The target is a TfoX N-terminal domain-containing protein from Robiginitalea: MPYSKELEDRLNRMLESRHPEASKHLTVKYMFGGLAYLYKGKMSVGVVGHSLMARVPANAMEQALLRRGARPMDFTGRVMKEFVFVDPEGFRDDSEMEQWIEWGLEHARQKSAPPKRIAGK

The starting design is a 73-residue minibinder: PGEFAERLEDMLLLALRRPAAGGDPRRIGKKLLRLYRQFVRENAEEIRAAETDQELKDKVYAKFERFIYRKMQ

Backbone model:
Amino acid sequence: MPYSKELEDRLNRMLESRHPEASKHLTVKYMFGGLAYLYKGKMSVGVVGHSLMARVPANAMEQALLRRGARPMDFTGRVMKEFVFVDPEGFRDDSEMEQWIEWGLEHARQKSAPPKRIAGK
Amino acid sequence: PGEFAERLEDMLLLALRRPAAGGDPRRIGKKLLRLYRQFVRENAEEIRAAETDQELKDKVYAKFERFIYRKMQ
Repeated sequence: MPYSKELEDRLNRMLESRHPEASKHLTVKYMFGGLAYLYKGKMSVGVVGHSLMARVPANAMEQALLRRGARPMDFTGRVMKEFVFVDPEGFRDDSEMEQWIEWGLEHARQKSAPPKRIAGK
Repeated sequence: PGEFAERLEDMLLLALRRPAAGGDPRRIGKKLLRLYRQFVRENAEEIRAAETDQELKDKVYAKFERFIYRKMQ
């Protein structure tokens, strides 16, 4: 298994128990050996190997990058804004994983606020 | 439009970090961007046709994933 099934199961349990309303709008897609959790079609969190990928609101990025296990995503020589790669030590406690989930969902909600998909009420 | 671009970009970020990806992340990232642009250019008509059809959307996403795997070997 190219991604940790245990991490997927833990993430799903936390989403269902702590974010039941958000879970109604989540779709999990398998891509490139990892998982993407799409809230209304927008990336929130993902699983790559034993690590998390998390979207983070711009105003929380500095705080997020100071957390244990958090690393910026360097893409083409630039640090990706609003995106953090998190090693396992960054979510050993459920409260730590919960914070990454909250940031991911907050970011996805901000990105899905425009009415582009909902114009046809 | 925007939905396809956003999904394909998320797919590229996952591809950059896939466990089997070797080599320099910066070089891998530049190649992924070129492949993304190539795919969008070569499949523009299929992408437009898929905007209102979820089955066609899923086919395009699968085609993109296969295209990236093939080119990144």

The site is a largely hydrophobic face of the target's strands, including M31, M43, M53, F83 and F85, with the charged R55 among them. One bordering loop carries F32, and another carries M73, F75 and T76. Binder helix 1 lies across the strands, helix 2 meets the T76 loop, and helix 3 covers target F32.

None of these binders has been made or assayed; all structures and outcomes are computed predictions. Each candidate is built on and compared with the working design, the best sequence so far. Substitutions always refer to the binder.

## Candidate 1: R7L+L13F+L14E+Y69Q

In the starting design, R7 touches target L38, L13 meets target M80 and F83, L14 lies against target M31, F32 and M53, and Y69 rests on target F32. According to the structural model, the four substitutions greatly decrease binding. No reliable pose emerges. Burying a carboxylate at position 14 is a plausible cause, although no substitution is isolated.

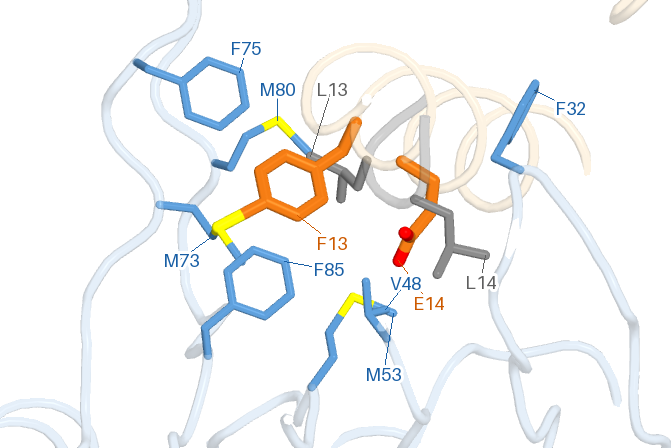
L13F+L14E near target F32, M53 and M80, with old side chains in gray, new ones in orange and target residues in blue. Here and below, any dashes link polar atoms that lie close in one sampled model; only those that persist from model to model count as bonds in the text.

## Candidate 2: E6W+P25S+G29I+E65F

E6 forms a salt bridge with target K42, P25 has no persistent contact, and G29 grazes target F75 and T76. E65 lies against target M31 and F32 and hydrogen-bonds to the F32 backbone. This set yields a much looser predicted binder. Its placement is uncertain, and the loss of either glutamate's polar interaction may contribute.

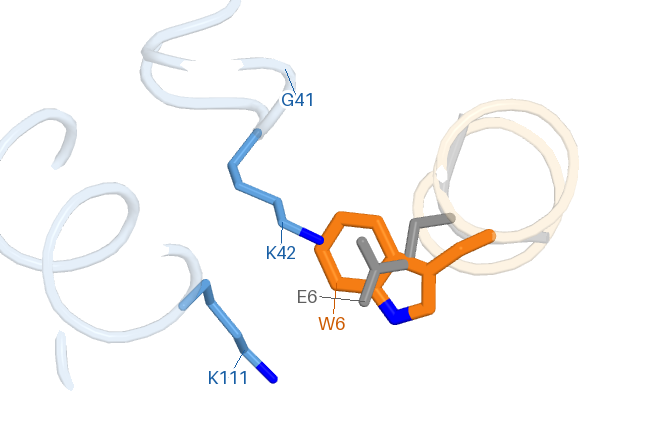
E6W, overlaid on the working design's pose, beside target G41, K42 and K111.

## Candidate 3: R17N

R17 touches target M73 and F85, close to the like charge of target R71. With R17N, the complex is expected to be about as stable as before. N17 retains only the F85 contact, so reduced repulsion may offset reduced packing.

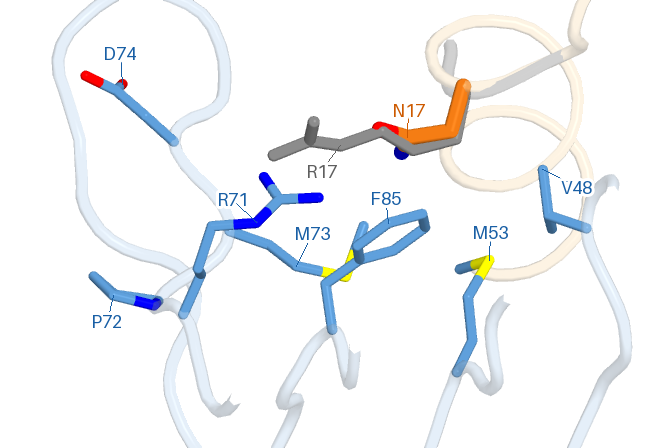
R17N with target R71, M73 and F85.

## Candidate 4: L13S

L13 sits against target M80 and F83. In the model, L13S leaves binding essentially unaffected. The small, polar serine reaches both residues, suggesting that the bulk of leucine contributes little here.

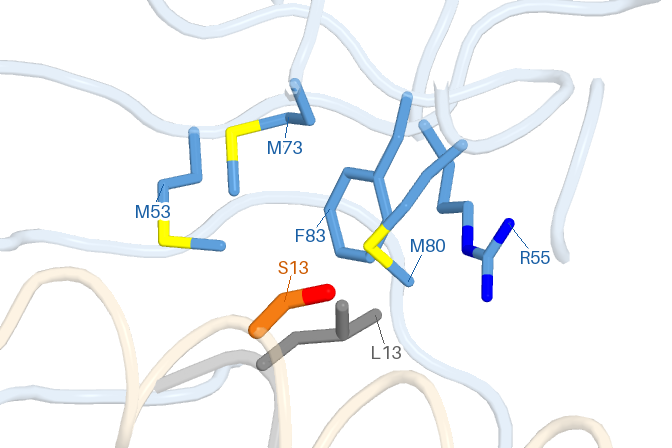
L13S with target M53, M80 and F83.

## Candidate 5: R17H

Histidine replaces the arginine that contacts target M73 and F85 near target R71. This yields a binder predicted to be roughly equivalent to the working design. H17 keeps both packing contacts. Elsewhere, binder E6 pairs with target K111, binder R18 meets target F32 and binder P19 meets target P2, but these additions bring no evident benefit.

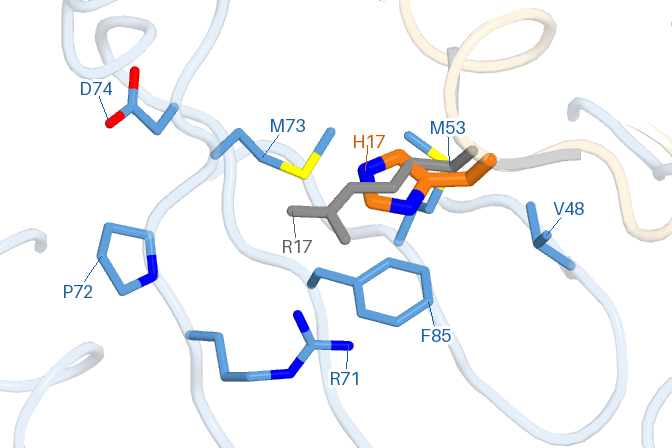
R17H among target R71, M73 and F85.

## Candidate 6: L13H+A15S+R18E+R26P

L13 contacts target M80 and F83, A15 rests on target F32, R18 brushes target F32 and V48, and R26 meets target G77. If the binder acquires all four substitutions, the complex is expected to be far less stable. The model settles on no pose. Added polarity along a hydrophobic face, or proline in helix 2, could be responsible.

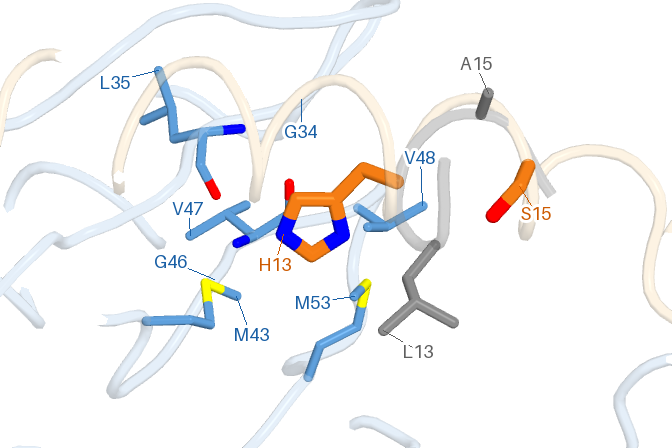
L13H+A15S, overlaid on the working design's pose, with target L35, M43, V48 and M53.

## Candidate 7: R26L+L33I+D58R+I68A

R26, L33 and I68 touch target G77, T76 and F32, respectively, while D58 just reaches target K29. Together, the substitutions sharply decrease modelled binding. The new contacts cannot be assigned. Alanine may leave target F32 less covered and arginine may repel target K29, but their effects are not separated.

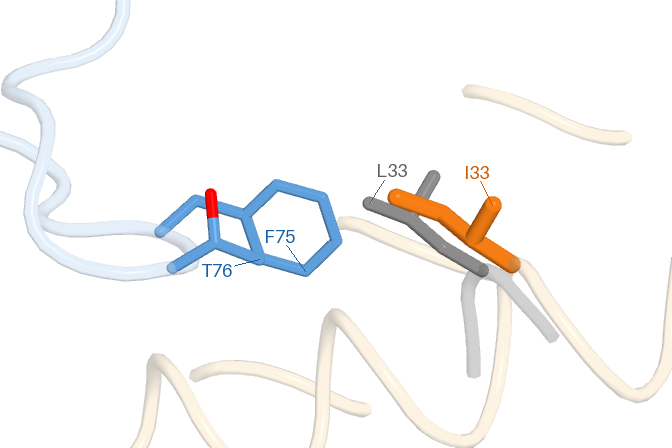
L33I, overlaid on the working design's pose, beside target F75 and T76.

## Candidate 8: E65Y

E65 contacts target M31 and F32, with a hydrogen bond to the latter's backbone. E65Y alone yields a far looser predicted binder, without a well-defined pose. Tyrosine probably cannot reproduce the glutamate's hydrogen-bond geometry, and its ring may crowd the loop.

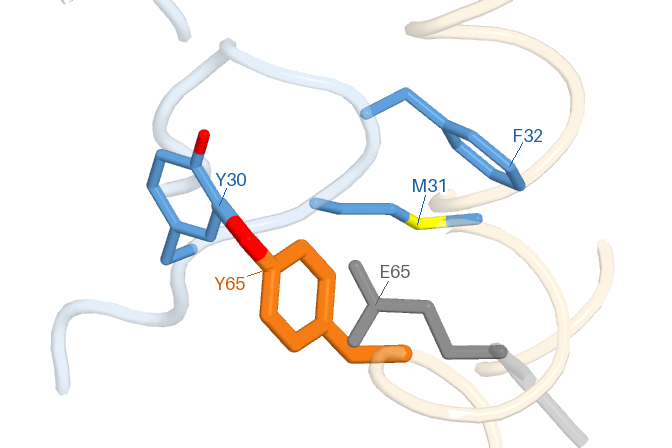
E65Y with target Y30, M31 and F32.

## Candidate 9: L16M

L16 leans on target F75. With L16M, the computed stability of the complex is about the same. M16 keeps that contact, while binder R17 gains target V48 and binder R18 gains target F32. Either hydrophobic side chain appears to cover the F75 ring adequately.

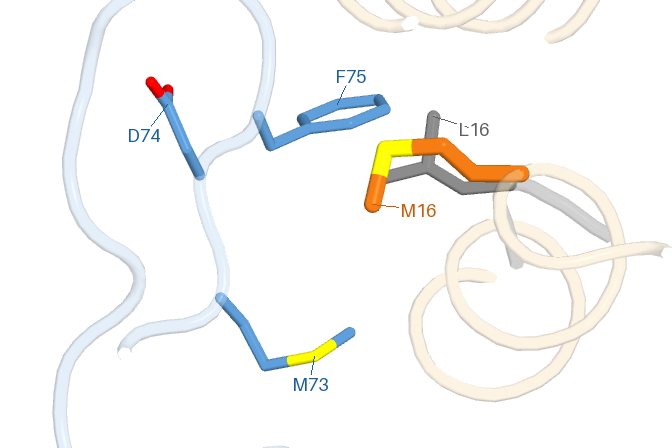
L16M beside target M73, D74 and F75.

## Candidate 10: E6Q+D10L+M11Y+L33M

E6 pairs with target K42, and D10 touches target M43 while forming a salt bridge with target R55. M11 lies on target M31 and F32, and L33 on target T76. According to the model, this combination strongly decreases binding. No dependable pose results. Removing both salt bridges is a likely cost, and a rigid ring at position 11 may add to it.

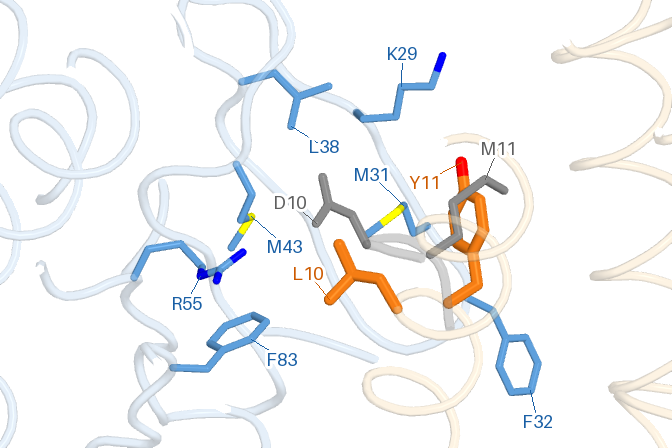
D10L+M11Y with target M31, F32, M43 and R55.

## Candidate 11: L14V+A15I+R17K+R18H

L14 contacts target M31, F32 and M53, A15 meets target F32, R17 touches target M73 and F85, and R18 skims target F32 and V48. Applied together, the substitutions yield a much looser predicted binder. Its position on the target is unresolved. Valine and isoleucine are β-branched and may disturb both the helix and its fit around target F32, though neither is examined alone.

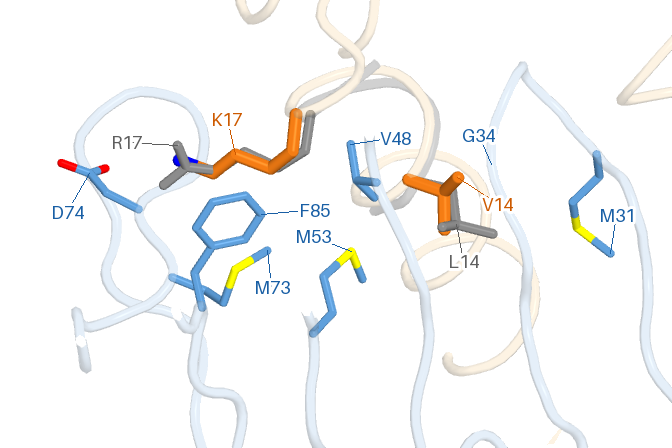
L14V+R17K with target M31, M53, M73 and F85.

## Candidate 12: Y69W

Y69 rests against target F32. Assuming the binder acquires Y69W, the complex is expected to remain about as stable. W69 makes the same contact, suggesting that either aromatic ring serves.

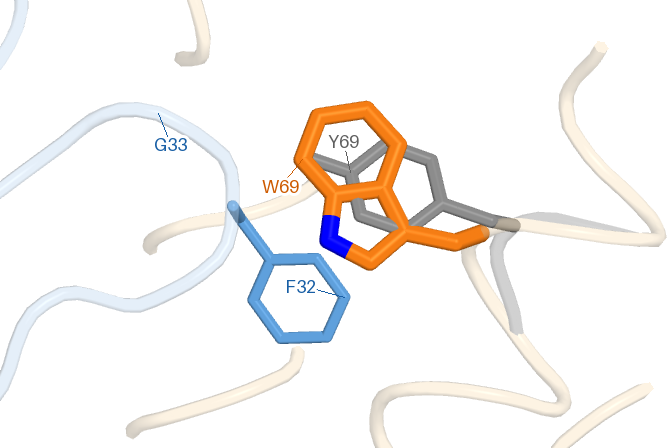
Y69W beside target F32 and G33.

## Candidate 13: E65V

Valine replaces the glutamate that touches target M31 and F32 and bonds to the F32 backbone. The model predicts a large decrease in binding and gives no reliable pose. Since a small aliphatic residue fares as poorly as tyrosine, the missing hydrogen bond is a likelier common explanation than crowding.

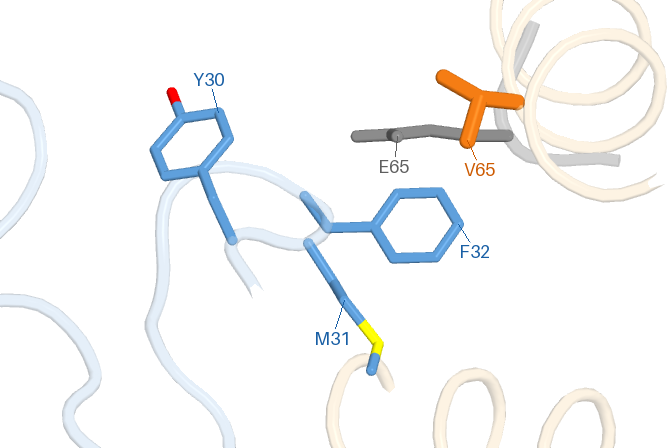
E65V, overlaid on the working design's pose, with target Y30, M31 and F32.

## Candidate 14: K30L

K30 makes only glancing contact with target T76. K30L yields a binder of about equal predicted affinity, so the starting sequence remains the working design. L30 sits more fully against T76, but this peripheral contact seems to add little.

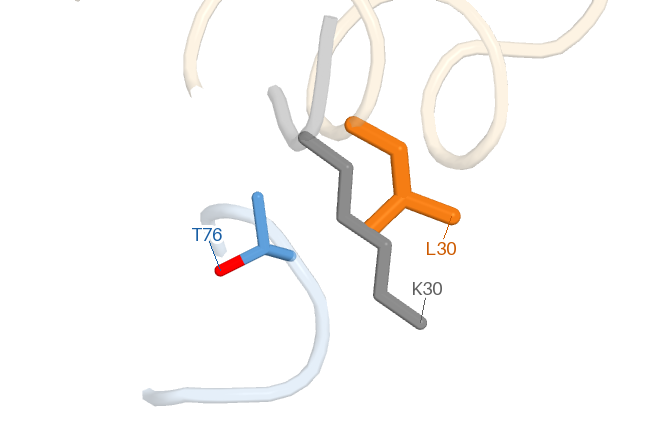
K30L beside target T76.

## Candidate 15: L13P

Proline replaces the leucine lying against target M80 and F83. With L13P, the complex is predicted to be far more stable, and this candidate becomes the working design.

The pose shifts, and P13 touches target M53, M73, F75 and F85 as well as M80 and F83. Binder E3 takes over the salt bridge to target K42 from binder E6. Binder R7 now lies against K42 despite their like charges, and binder R17 leaves target M73 and F85. Proline usually destabilizes a helix, but here its compact, nonpolar ring may let helix 1 settle into the cluster of methionines and phenylalanines. The neutral result with serine argues that smaller size alone is insufficient.

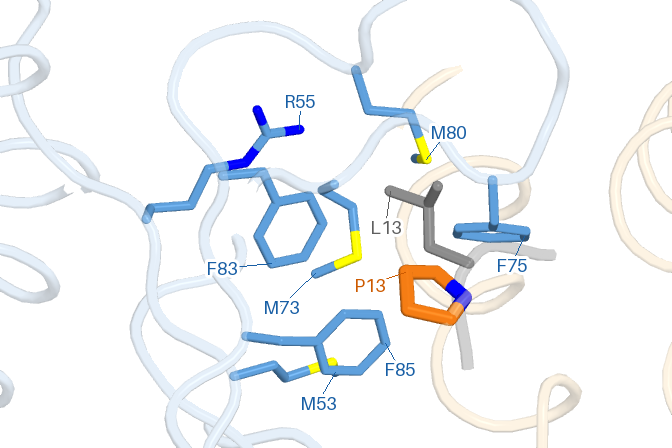
L13P among target M53, M73, F75, M80, F83 and F85.

## Candidate 16: R7Y+E9R+R18Q+P19F

In the new working design, R7 touches target K42 and lies near the positive charges of both K42 and target R55. E9 forms a salt bridge with target R78, while R18 and P19 have no persistent contacts. According to the model, the set increases binding, and all four substitutions are carried forward.

Y7 lies on target G41 and K42, and R9 exchanges the salt bridge for contact with target V79 and M80. Q18 meets target F32, which F19 only grazes. Binder L32 gains target F75, whereas binder P13 loses target F75 and F85 and binder L16 loses target F85. Relief of repulsion at position 7 and removal of a proline at position 19 may help, but the gain cannot be assigned to one substitution.

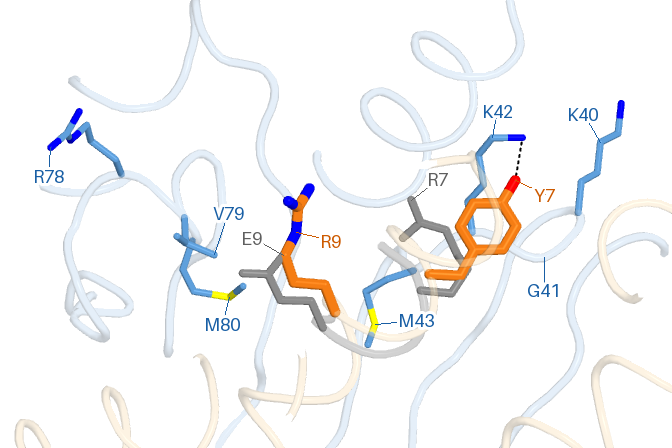
R7Y+E9R with target G41, K42, R78, V79 and M80.

## Candidate 17: R17H

R17 now touches only target V48. Applied to this binder, R17H yields tighter predicted binding and enters the working design. H17 keeps V48 and adds target F85. The same substitution is neutral in candidate 5, where arginine already reaches F85, so the ring plausibly helps by restoring a contact lost when the pose shifts.

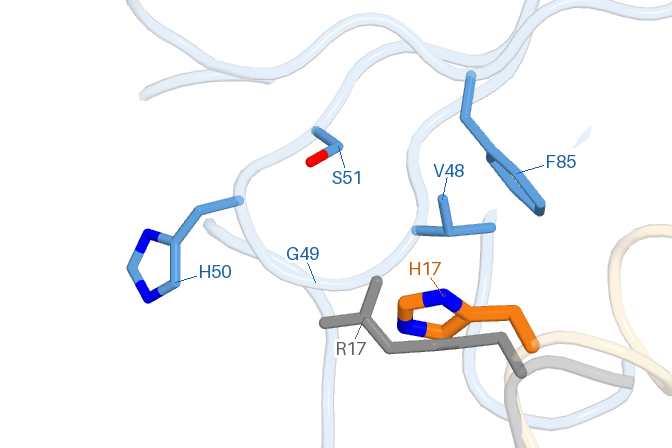
R17H with target V48, G49 and F85.

## Candidate 18: L14M+R26E+K30R+L32F

L14 contacts target F32, G34, L35 and M53. On helix 2, R26 forms a salt bridge with target D74, K30 touches target T76, and L32 touches target F75. With these substitutions, the complex is expected to be far less stable, and the working design is retained.

M14 adds target A36 and V48. E26 loses the salt bridge and meets target T76, R30 has no lasting contact, and the new phenylalanine at binder position 32 touches target F32 instead of F75. Binder M11, F19 and P25 gain packing with target L38, F32 and F75, respectively. The disrupted hold of helix 2 on the target's D74–T76 loop may outweigh these additions, although no single cause is isolated.

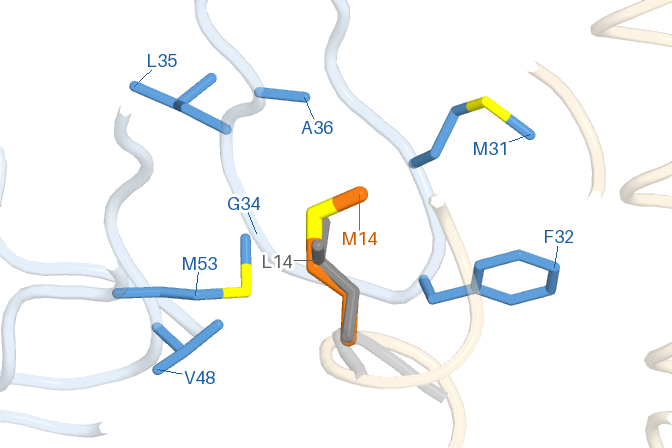
L14M among target F32, G34, L35, A36, V48 and M53.

## The best design and the preferences of the site

Candidate 17 is the best overall, with much stronger predicted binding than the start. It carries R7Y+E9R+L13P+R17H+R18Q+P19F: PGEFAEYLRDMLPLALHQFAAGGDPRRIGKKLLRLYRQFVRENAEEIRAAETDQELKDKVYAKFERFIYRKMQ

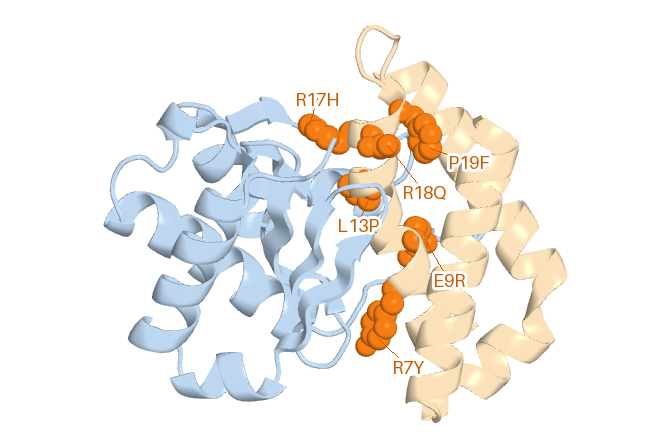
The whole final complex, with the target in pale blue, the binder in pale orange and side chains that differ from the start as orange spheres.

The predictions favor a compact, nonpolar face on helix 1 against the target's strands. Proline at binder position 13, against target M53, M73, M80 and F83, gives the largest gain. Beside it, binder M11 covers target M31, A36 and M43, binder L14 meets target F32, G34, L35 and M53, and binder L12 and L16 contact target F75. In this pose, histidine is preferred to arginine at position 17, and the favored design has an uncharged aromatic residue at position 7, next to target K42.

Target F32 is further surrounded by binder A15, Q18, F64, I68 and Y69, and its backbone is hydrogen-bonded by binder E65. That glutamate is the clearest single requirement among the variants of the starting design. Binder D10, R26 and D58 supply complementary charges for target R55, D74 and K29, respectively, although they are changed only in combinations.

The predictions argue against aromatic or aliphatic replacements for E65. Less directly, they disfavor a charge at position 14, β-branched residues at positions 14 and 15, and removing or reversing the charges at positions 10, 26 and 58. Similar hydrophobic residues at positions 16 and 69 appear tolerated, but additional contacts alone do not ensure tighter predicted binding.